# Mutations in a minibinder against a Uma2 family endonuclease

Target, from Prosthecobacter sp. (possibly one domain of the protein): MVATASIAELPLARITCEKYHALIQSGAFTEDDRLELINGYLVQKMSIGPNHAGAVKALNFLLNRRLGDRAIVAVQDPITINEYSEPEPDIVIARFRDDFYRQSHPGPGDVILVIEVADSSLSYDLTAKIPLYAAAGIPEAWLVNLNARQMTVFRQPEGAAYTQSEVFKDGDTVAVPGFADVTLRMDELGI

Starting binder, 64 residues: DLSAVELAEMLLNIIFQGSPKMRRKVFRLVRDLMREAGEEDREEIKEIVERYRDYFEDDKFFER

Co-folded model of the target and the binder:
Amino acid sequence: MVATASIAELPLARITCEKYHALIQSGAFTEDDRLELINGYLVQKMSIGPNHAGAVKALNFLLNRRLGDRAIVAVQDPITINEYSEPEPDIVIARFRDDFYRQSHPGPGDVILVIEVADSSLSYDLTAKIPLYAAAGIPEAWLVNLNARQMTVFRQPEGAAYTQSEVFKDGDTVAVPGFADVTLRMDELGI
Amino acid sequence: DLSAVELAEMLLNIIFQGSPKMRRKVFRLVRDLMREAGEEDREEIKEIVERYRDYFEDDKFFER
Repeated sequence: MVATASIAELPLARITCEKYHALIQSGAFTEDDRLELINGYLVQKMSIGPNHAGAVKALNFLLNRRLGDRAIVAVQDPITINEYSEPEPDIVIARFRDDFYRQSHPGPGDVILVIEVADSSLSYDLTAKIPLYAAAGIPEAWLVNLNARQMTVFRQPEGAAYTQSEVFKDGDTVAVPGFADVTLRMDELGI
Repeated sequence: DLSAVELAEMLLNIIFQGSPKMRRKVFRLVRDLMREAGEEDREEIKEIVERYRDYFEDDKFFER
């Protein structure tokens, strides 16, 4: 367990999304710096290896094919959770909009599903990002654990936790919430 | 619009979780801000930097 609680104990002011956007617009940081805003704190994301990138590519390919124009699949793009959080999930399935969210990032009500793919980031995803999504009321989150070769589906958000979880592993099939015909086999994700 | 002081506080937020390369970038940016700031802002930024120094094991990041 790391760090978000430990950082909150330091004398650091929390950063709003508004100020974070101003920091980015200043040009001091670029997309190559790989920052995201979590509960008012700027977090530099870990480097992405080929196994992680491959799983994200597979998800992107399969989900776009199987969803078509019924939803928008976003890859490592921001969602605006609240005044203090703008994470960049590996995959978001968002409600379809004709503008493709060009006016503003998806908010919690736009998000059907968030998927995080973990190789070296498992603890961070479990302790910071999954609770953040639950607190935002996002109805379902998936955590793909590449090292353990399994996926956890989190459902029924209540406060900062999901009250249901189910583990999927070799031989299992999962469906995208709201789209019973859009399924993924675990072996298609490299599990 | 961010003031020089607000920007310094935000930059210091990153140091706790950043890579060594990110920390060096942040330190450089804070020094540049102090150099360009008016006297009052510079003193305030300096106080902010000093307030956080004791939470780092290595003072090299805050060397002059």

The site on this endonuclease combines helical residues (K19, L23, D33), a strand (Y41 to Q44) and loops (including L12, I15, A28 and F29). The binder meets it mainly through its first two helices. All structures and binding effects described here are computed, and none has been measured. Each mutant is built from, and compared with, the best design so far, called the baseline.

## Mutant 1: F to P at position 16, Q to N at position 17, E to K at position 57

In the binder's first helix, F16 rests against target L10 and L12, and Q17 against target I7 and V43. Binder E57, in a loop, has no steady contact. This variant is predicted to bind about as well, and the baseline stays. Binder P16 only grazes target L12, while binder N17 loses target I7 but forms a backbone hydrogen bond with target Q44. Gains and losses may cancel.

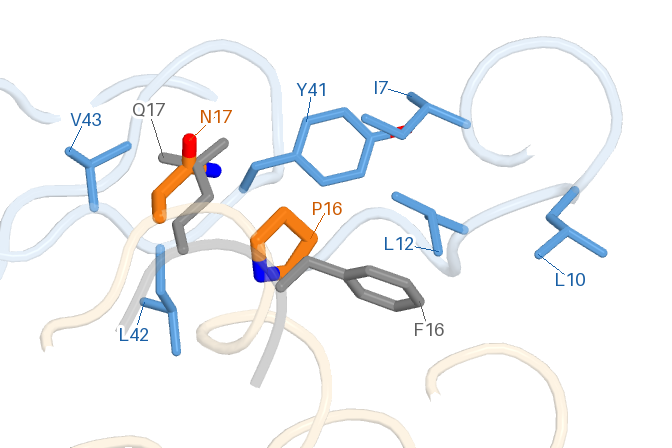
Q to N at position 17 and F to P at position 16 beside target I7, L10, L12 and V43, with old side chains gray, new ones orange and target residues blue. In every panel, a dashed line is a polar contact in that particular model; the description keeps to bonds found in a majority of the models.

## Mutant 2: K to G at position 25

Binder K25, in the second helix, forms a salt bridge with target D33, hydrogen bonds to the backbone of target A28 and lies against target F29. If we introduce glycine, we see much looser predicted binding, with no reliable placement of the binder. Glycine cannot supply these side-chain interactions and may also destabilize the helix.

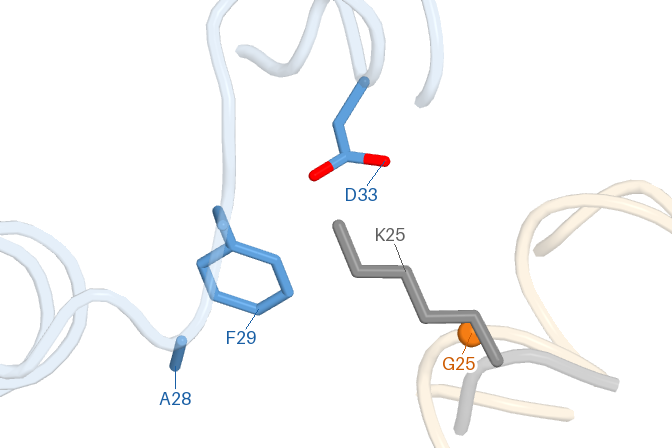
K to G at position 25, with target A28, F29 and D33.

## Mutant 3: E to W at position 9, M to Y at position 10, Y to D at position 55

Binder E9 brushes target A13, and binder M10 lies against target I15, K19 and L23. Binder Y55, in the third helix, contacts target L10 and P11. With these mutations, the modelled complex seems far more loosely bound, and its geometry is uncertain. Two added aromatics may crowd the interface, while aspartate suits a nonpolar patch poorly. Their effects cannot be separated.

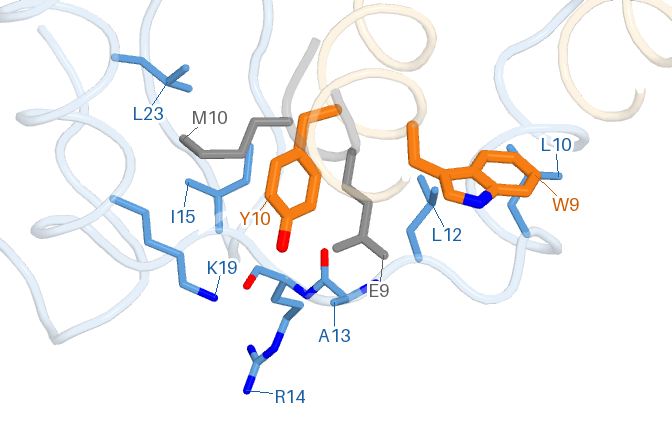
M to Y at position 10 and E to W at position 9, with target A13, I15, K19 and L23.

## Mutant 4: L to F at position 2, E to Q at position 9, M to I at position 10

Binder L2, in the opening loop, touches target K19, A22 and L23, while binder E9 and M10 sit as before. These substitutions reduce predicted affinity. Binder F2 and Q9 keep the old contacts, but binder I10 retains only target I15. Binder N13 also loses target I15, Y41 and its hydrogen bond to the backbone of target L42. The branched isoleucine may shift the helix away from the strand.

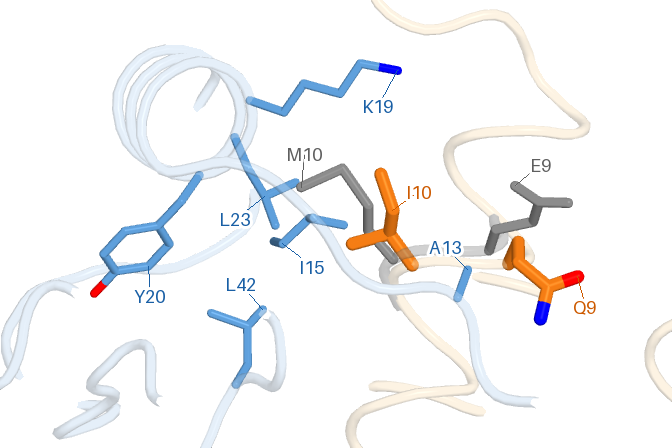
M to I at position 10 and E to Q at position 9, with target A13, I15, K19 and L23.

## Mutant 5: E to V at position 6, L to A at position 12, Q to Y at position 17

In the first helix, binder E6 forms a salt bridge with target K19, binder L12 skims target L12, and binder Q17 meets target I7 and V43. In this variant, the computed interaction is weakened, and no dependable arrangement emerges. Valine cannot pair with the lysine's charge, and tyrosine may be too bulky beside the strand, but neither is tested alone.

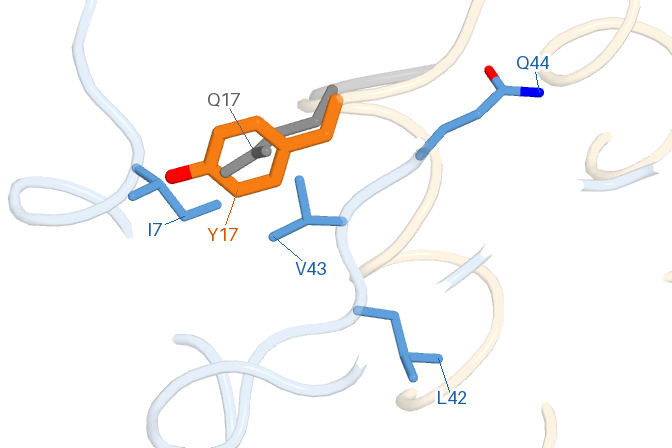
Q to Y at position 17, with target I7, L42, V43 and Q44.

## Mutant 6: E to P at position 6

Here only binder E6, the salt-bridge partner of target K19, changes. The proline variant is predicted to bind worse, and its position on the target is unresolved. The lost charge pair is a plausible cause, though proline could also distort the first helix.

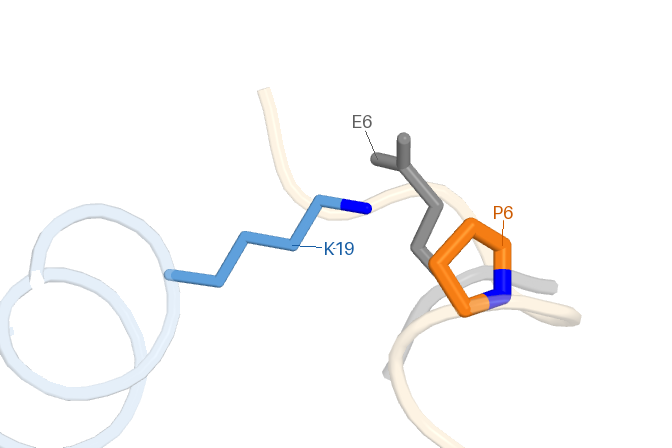
E to P at position 6, with target K19.

## Mutant 7: E to M at position 6, N to D at position 13, K to H at position 25

Binder E6 and K25 pair with target K19 and D33, respectively. Binder N13 touches target I15 and Y41 and hydrogen bonds to the backbone of target L42. If we introduce these mutations, predicted binding is much looser, without a trustworthy structure. Both salt bridges are probably lost, and aspartate lacks asparagine's hydrogen bond donor. The starting design remains the baseline.

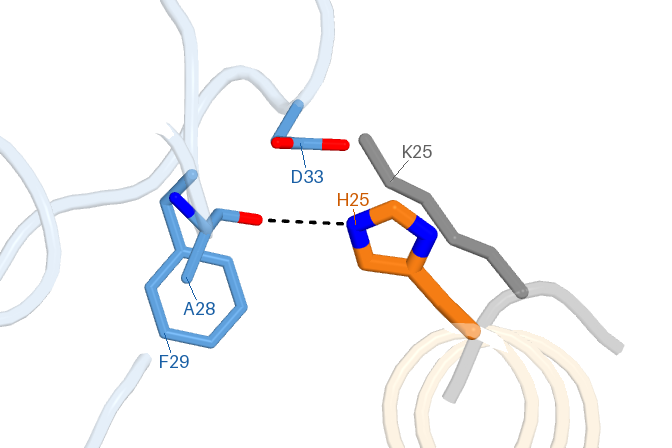
K to H at position 25, with target A28, F29 and D33.

## Mutant 8: I to A at position 14, Q to N at position 17, M to L at position 22

Binder I14 lies against target F29 and L42, binder Q17 against target I7 and V43, and binder M22, in the second helix, against target F29, D33 and Q44. With these mutations, the modelled complex seems more tightly bound, and it becomes the baseline.

Binder A14 and L22 keep their predecessors' partners, and binder N17 again bonds to the backbone of target Q44. Binder L29 now reaches target A28, while binder K25 moves off target F29 and against D33. Smaller side chains may let the helices seat closer, though no single mutation can be credited.

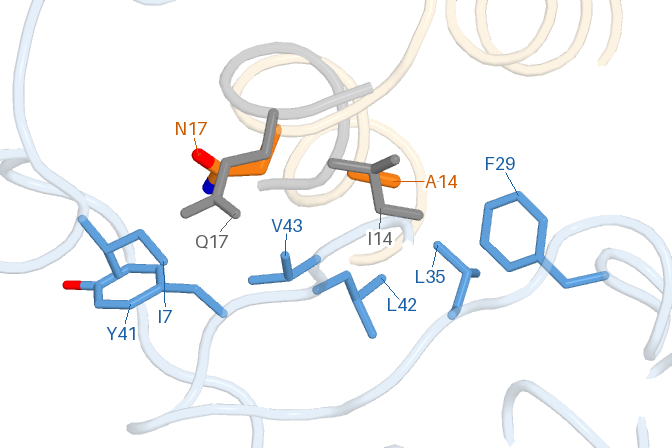
Q to N at position 17 and I to A at position 14, with target I7, F29, L42 and V43.

## Mutant 9: F to P at position 16

In this baseline, binder F16 contacts target L10. The proline substitution enhances predicted affinity and is carried forward. Binder P16 only lightly meets target L12, binder L11 gains target L23, and binder L2 loses target A22 and L23. These contacts do not clearly explain the gain. Proline may reshape the end of the first helix, with a benefit that depends on context, since mutant 1 also carries it.

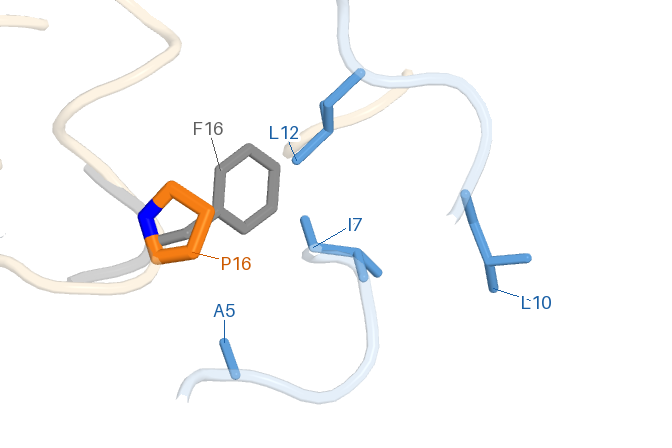
F to P at position 16, with target I7, L10 and L12.

## Mutant 10: M to A at position 10, D to E at position 41, V to A at position 49

Binder M10 now touches target K19 and L23. Binder D41 and V49, in the third helix, make no steady contact. In this variant, the computed interaction is preserved, and the baseline is unchanged. Binder A10 keeps only target L23, but binder L7 gains that same residue and binder A14 contacts target F29. Neighbors appear to compensate for the missing methionine.

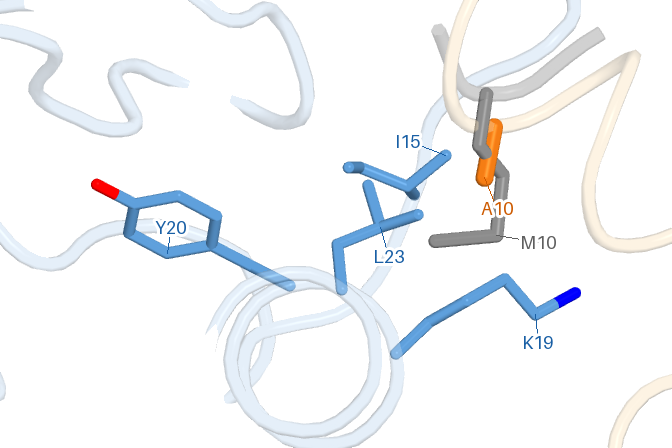
M to A at position 10, with target I15, K19 and L23.

## Mutant 11: M to A at position 10, N to S at position 17, G to N at position 38

Binder M10 lies against target K19 and L23, while binder N17 touches target V43 and bonds to the backbone of target Q44. Binder G38, in a loop, has no steady partner. This variant is predicted to bind better and becomes the baseline.

Binder S17 hydrogen bonds to the backbone of both target L42 and Q44 while still touching V43. Binder A10 keeps target L23, binder L2 gains target K19, and binder L22 loses target F29. A short hydroxyl side chain plausibly suits the strand's exposed backbone, although serine is not tested alone.

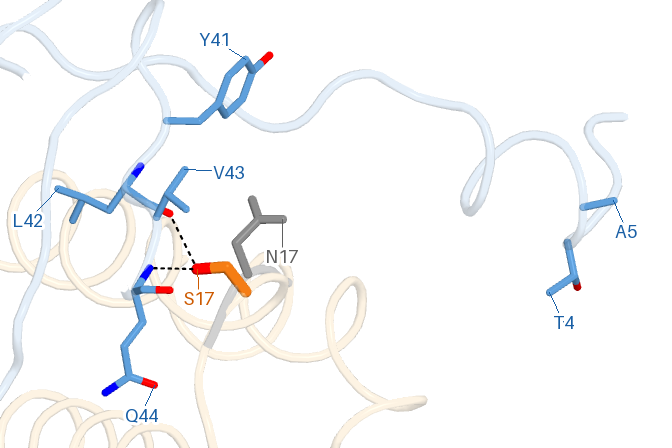
N to S at position 17, with target L42, V43 and Q44.

## Mutant 12: L to E at position 7

Binder L7, in the first helix, rests on target L23. If we introduce glutamate, we see looser predicted binding. Binder E7 forms a salt bridge with target K19, but the binder shifts: its A10 and L11 leave target L23, and its E6 and A10 meet target A13. In this arrangement, the new charge pair apparently fails to repay the lost nonpolar contact.

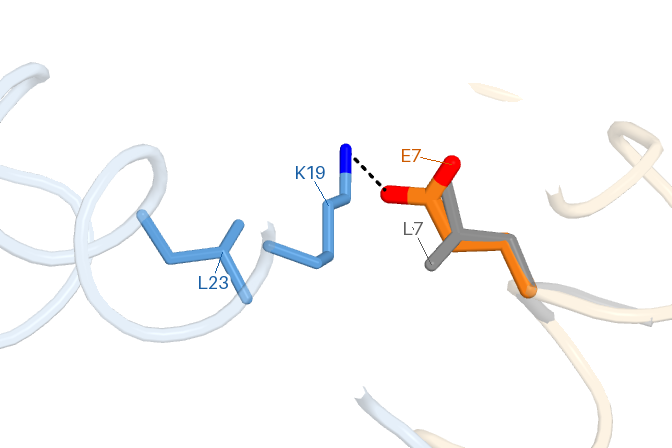
L to E at position 7, with target K19 and L23 and the old binder laid onto the new pose.

## Mutant 13: L to V at position 11, S to N at position 17, E to K at position 57

Binder L11, in the first helix, spans target L23 and F29. Binder S17 bonds to the target strand, and binder E57 has no steady partner. With these mutations, the modelled complex seems far more loosely bound. Binder V11 keeps both partners, while binder N17 loses the bond to target L42. Valine is shorter and less suited to helices, but the contacts do not explain so large a drop.

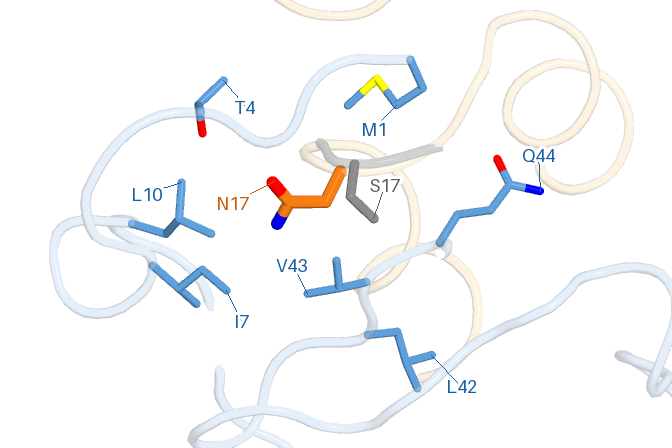
S to N at position 17, with target I7, L42, V43 and Q44.

## Mutant 14: L to F at position 7, E to I at position 9, V to Q at position 26

Binder L7 touches target L23, binder E9 target A13, and binder V26, in the second helix, target F29. These substitutions greatly reduce predicted affinity. Binder F7 extends to target A28, I9 makes only slight contact, and Q26 stays by target F29. Binder L11 loses target L23 and F29, and binder N13 loses its bond to the backbone of target A13. The larger ring may displace L11, and glutamine may suit the aromatic surface poorly.

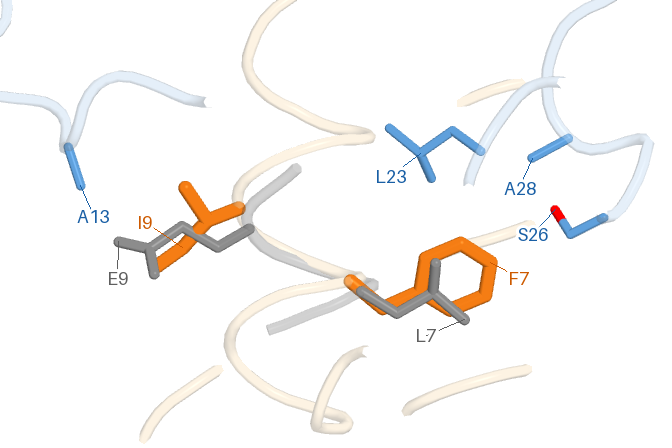
L to F at position 7 and E to I at position 9, with target A13, L23 and A28.

## Mutant 15: A to K at position 4, L to V at position 11, S to N at position 17

Binder A4, early in the first helix, has no steady contact. Binder L11 spans target L23 and F29, and binder S17 bonds to target L42 and Q44. In this variant, the computed interaction is weakened. Binder V11 loses target L23, binder N17 loses the bond to target L42, and binder K4 finds no partner. As in mutant 13, valine may fill the nonpolar patch less well.

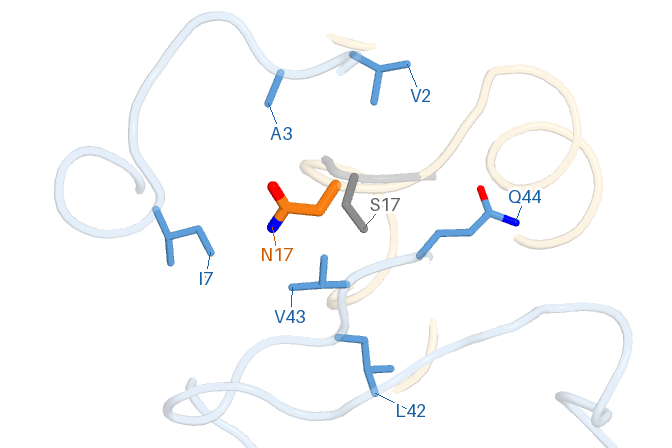
S to N at position 17, with target I7, L42, V43 and Q44.

## Mutant 16: L to E at position 7, S to N at position 17, D to V at position 59

Binder L7 contacts target L23, binder S17 bonds to the target strand, and binder D59, in a loop, has no steady partner. This variant is predicted to bind about as well, so the baseline stays. Binder E7 grazes target L23, without the shift of mutant 12, and binder N17 keeps its backbone bond to target Q44. Both changes are thus tolerable in this combination, which points toward valine 11 as a liability in mutants 13 and 15.

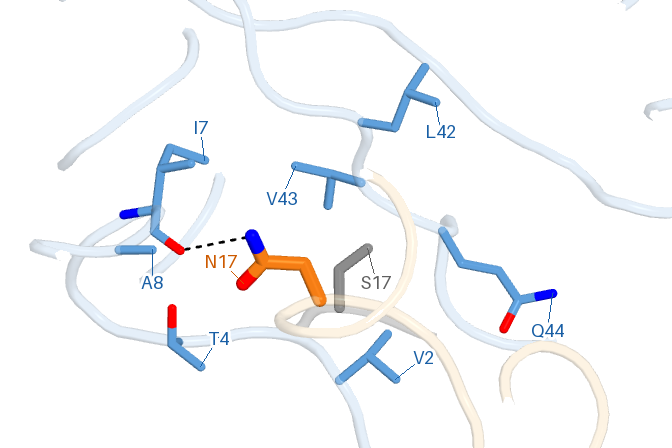
S to N at position 17, with target I7, L42, V43 and Q44.

## Final design and what the target favors

The best design is mutant 11: DLSAVELAEALLNAIPSGSPKLRRKVFRLVRDLMREANEEDREEIKEIVERYRDYFEDDKFFER

It accumulates the mutations of mutants 8, 9 and 11, leaving the binder with A10, A14, P16, S17, L22 and N38. It is predicted to bind far better than the starting design, with a confidently modelled interface.

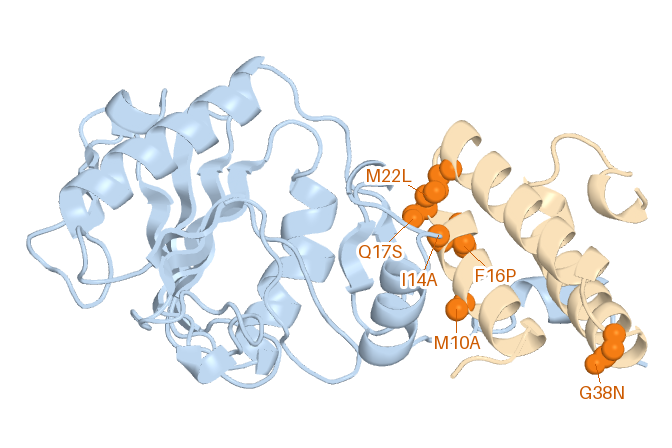
The whole final complex, with the target pale blue, the binder pale orange and side chains that differ from the start as orange spheres.

The predictions favor nonpolar cover for target L23 and F29, supplied by binder L11 with L7, V26 and the small A10 and A14. Along the target strand, they favor compact hydrogen bonding side chains: binder N13 for the backbone of target G40 and L42, serine or asparagine at position 17, and binder S19 for target Q44. Binder K25 provides the long, positive side chain that reaches target D33 and A28, and proline is favored at position 16 in the later background.

The predictions argue against removing binder K25 and, less directly because the mutations come in groups, against valine at position 11 or aromatics at positions 7, 10 and 17. Every replacement of binder E6 accompanies weaker predicted binding, although its salt bridge is not a steady feature of the final complex. A new charge pair is also best avoided when it draws the first helix off target L23.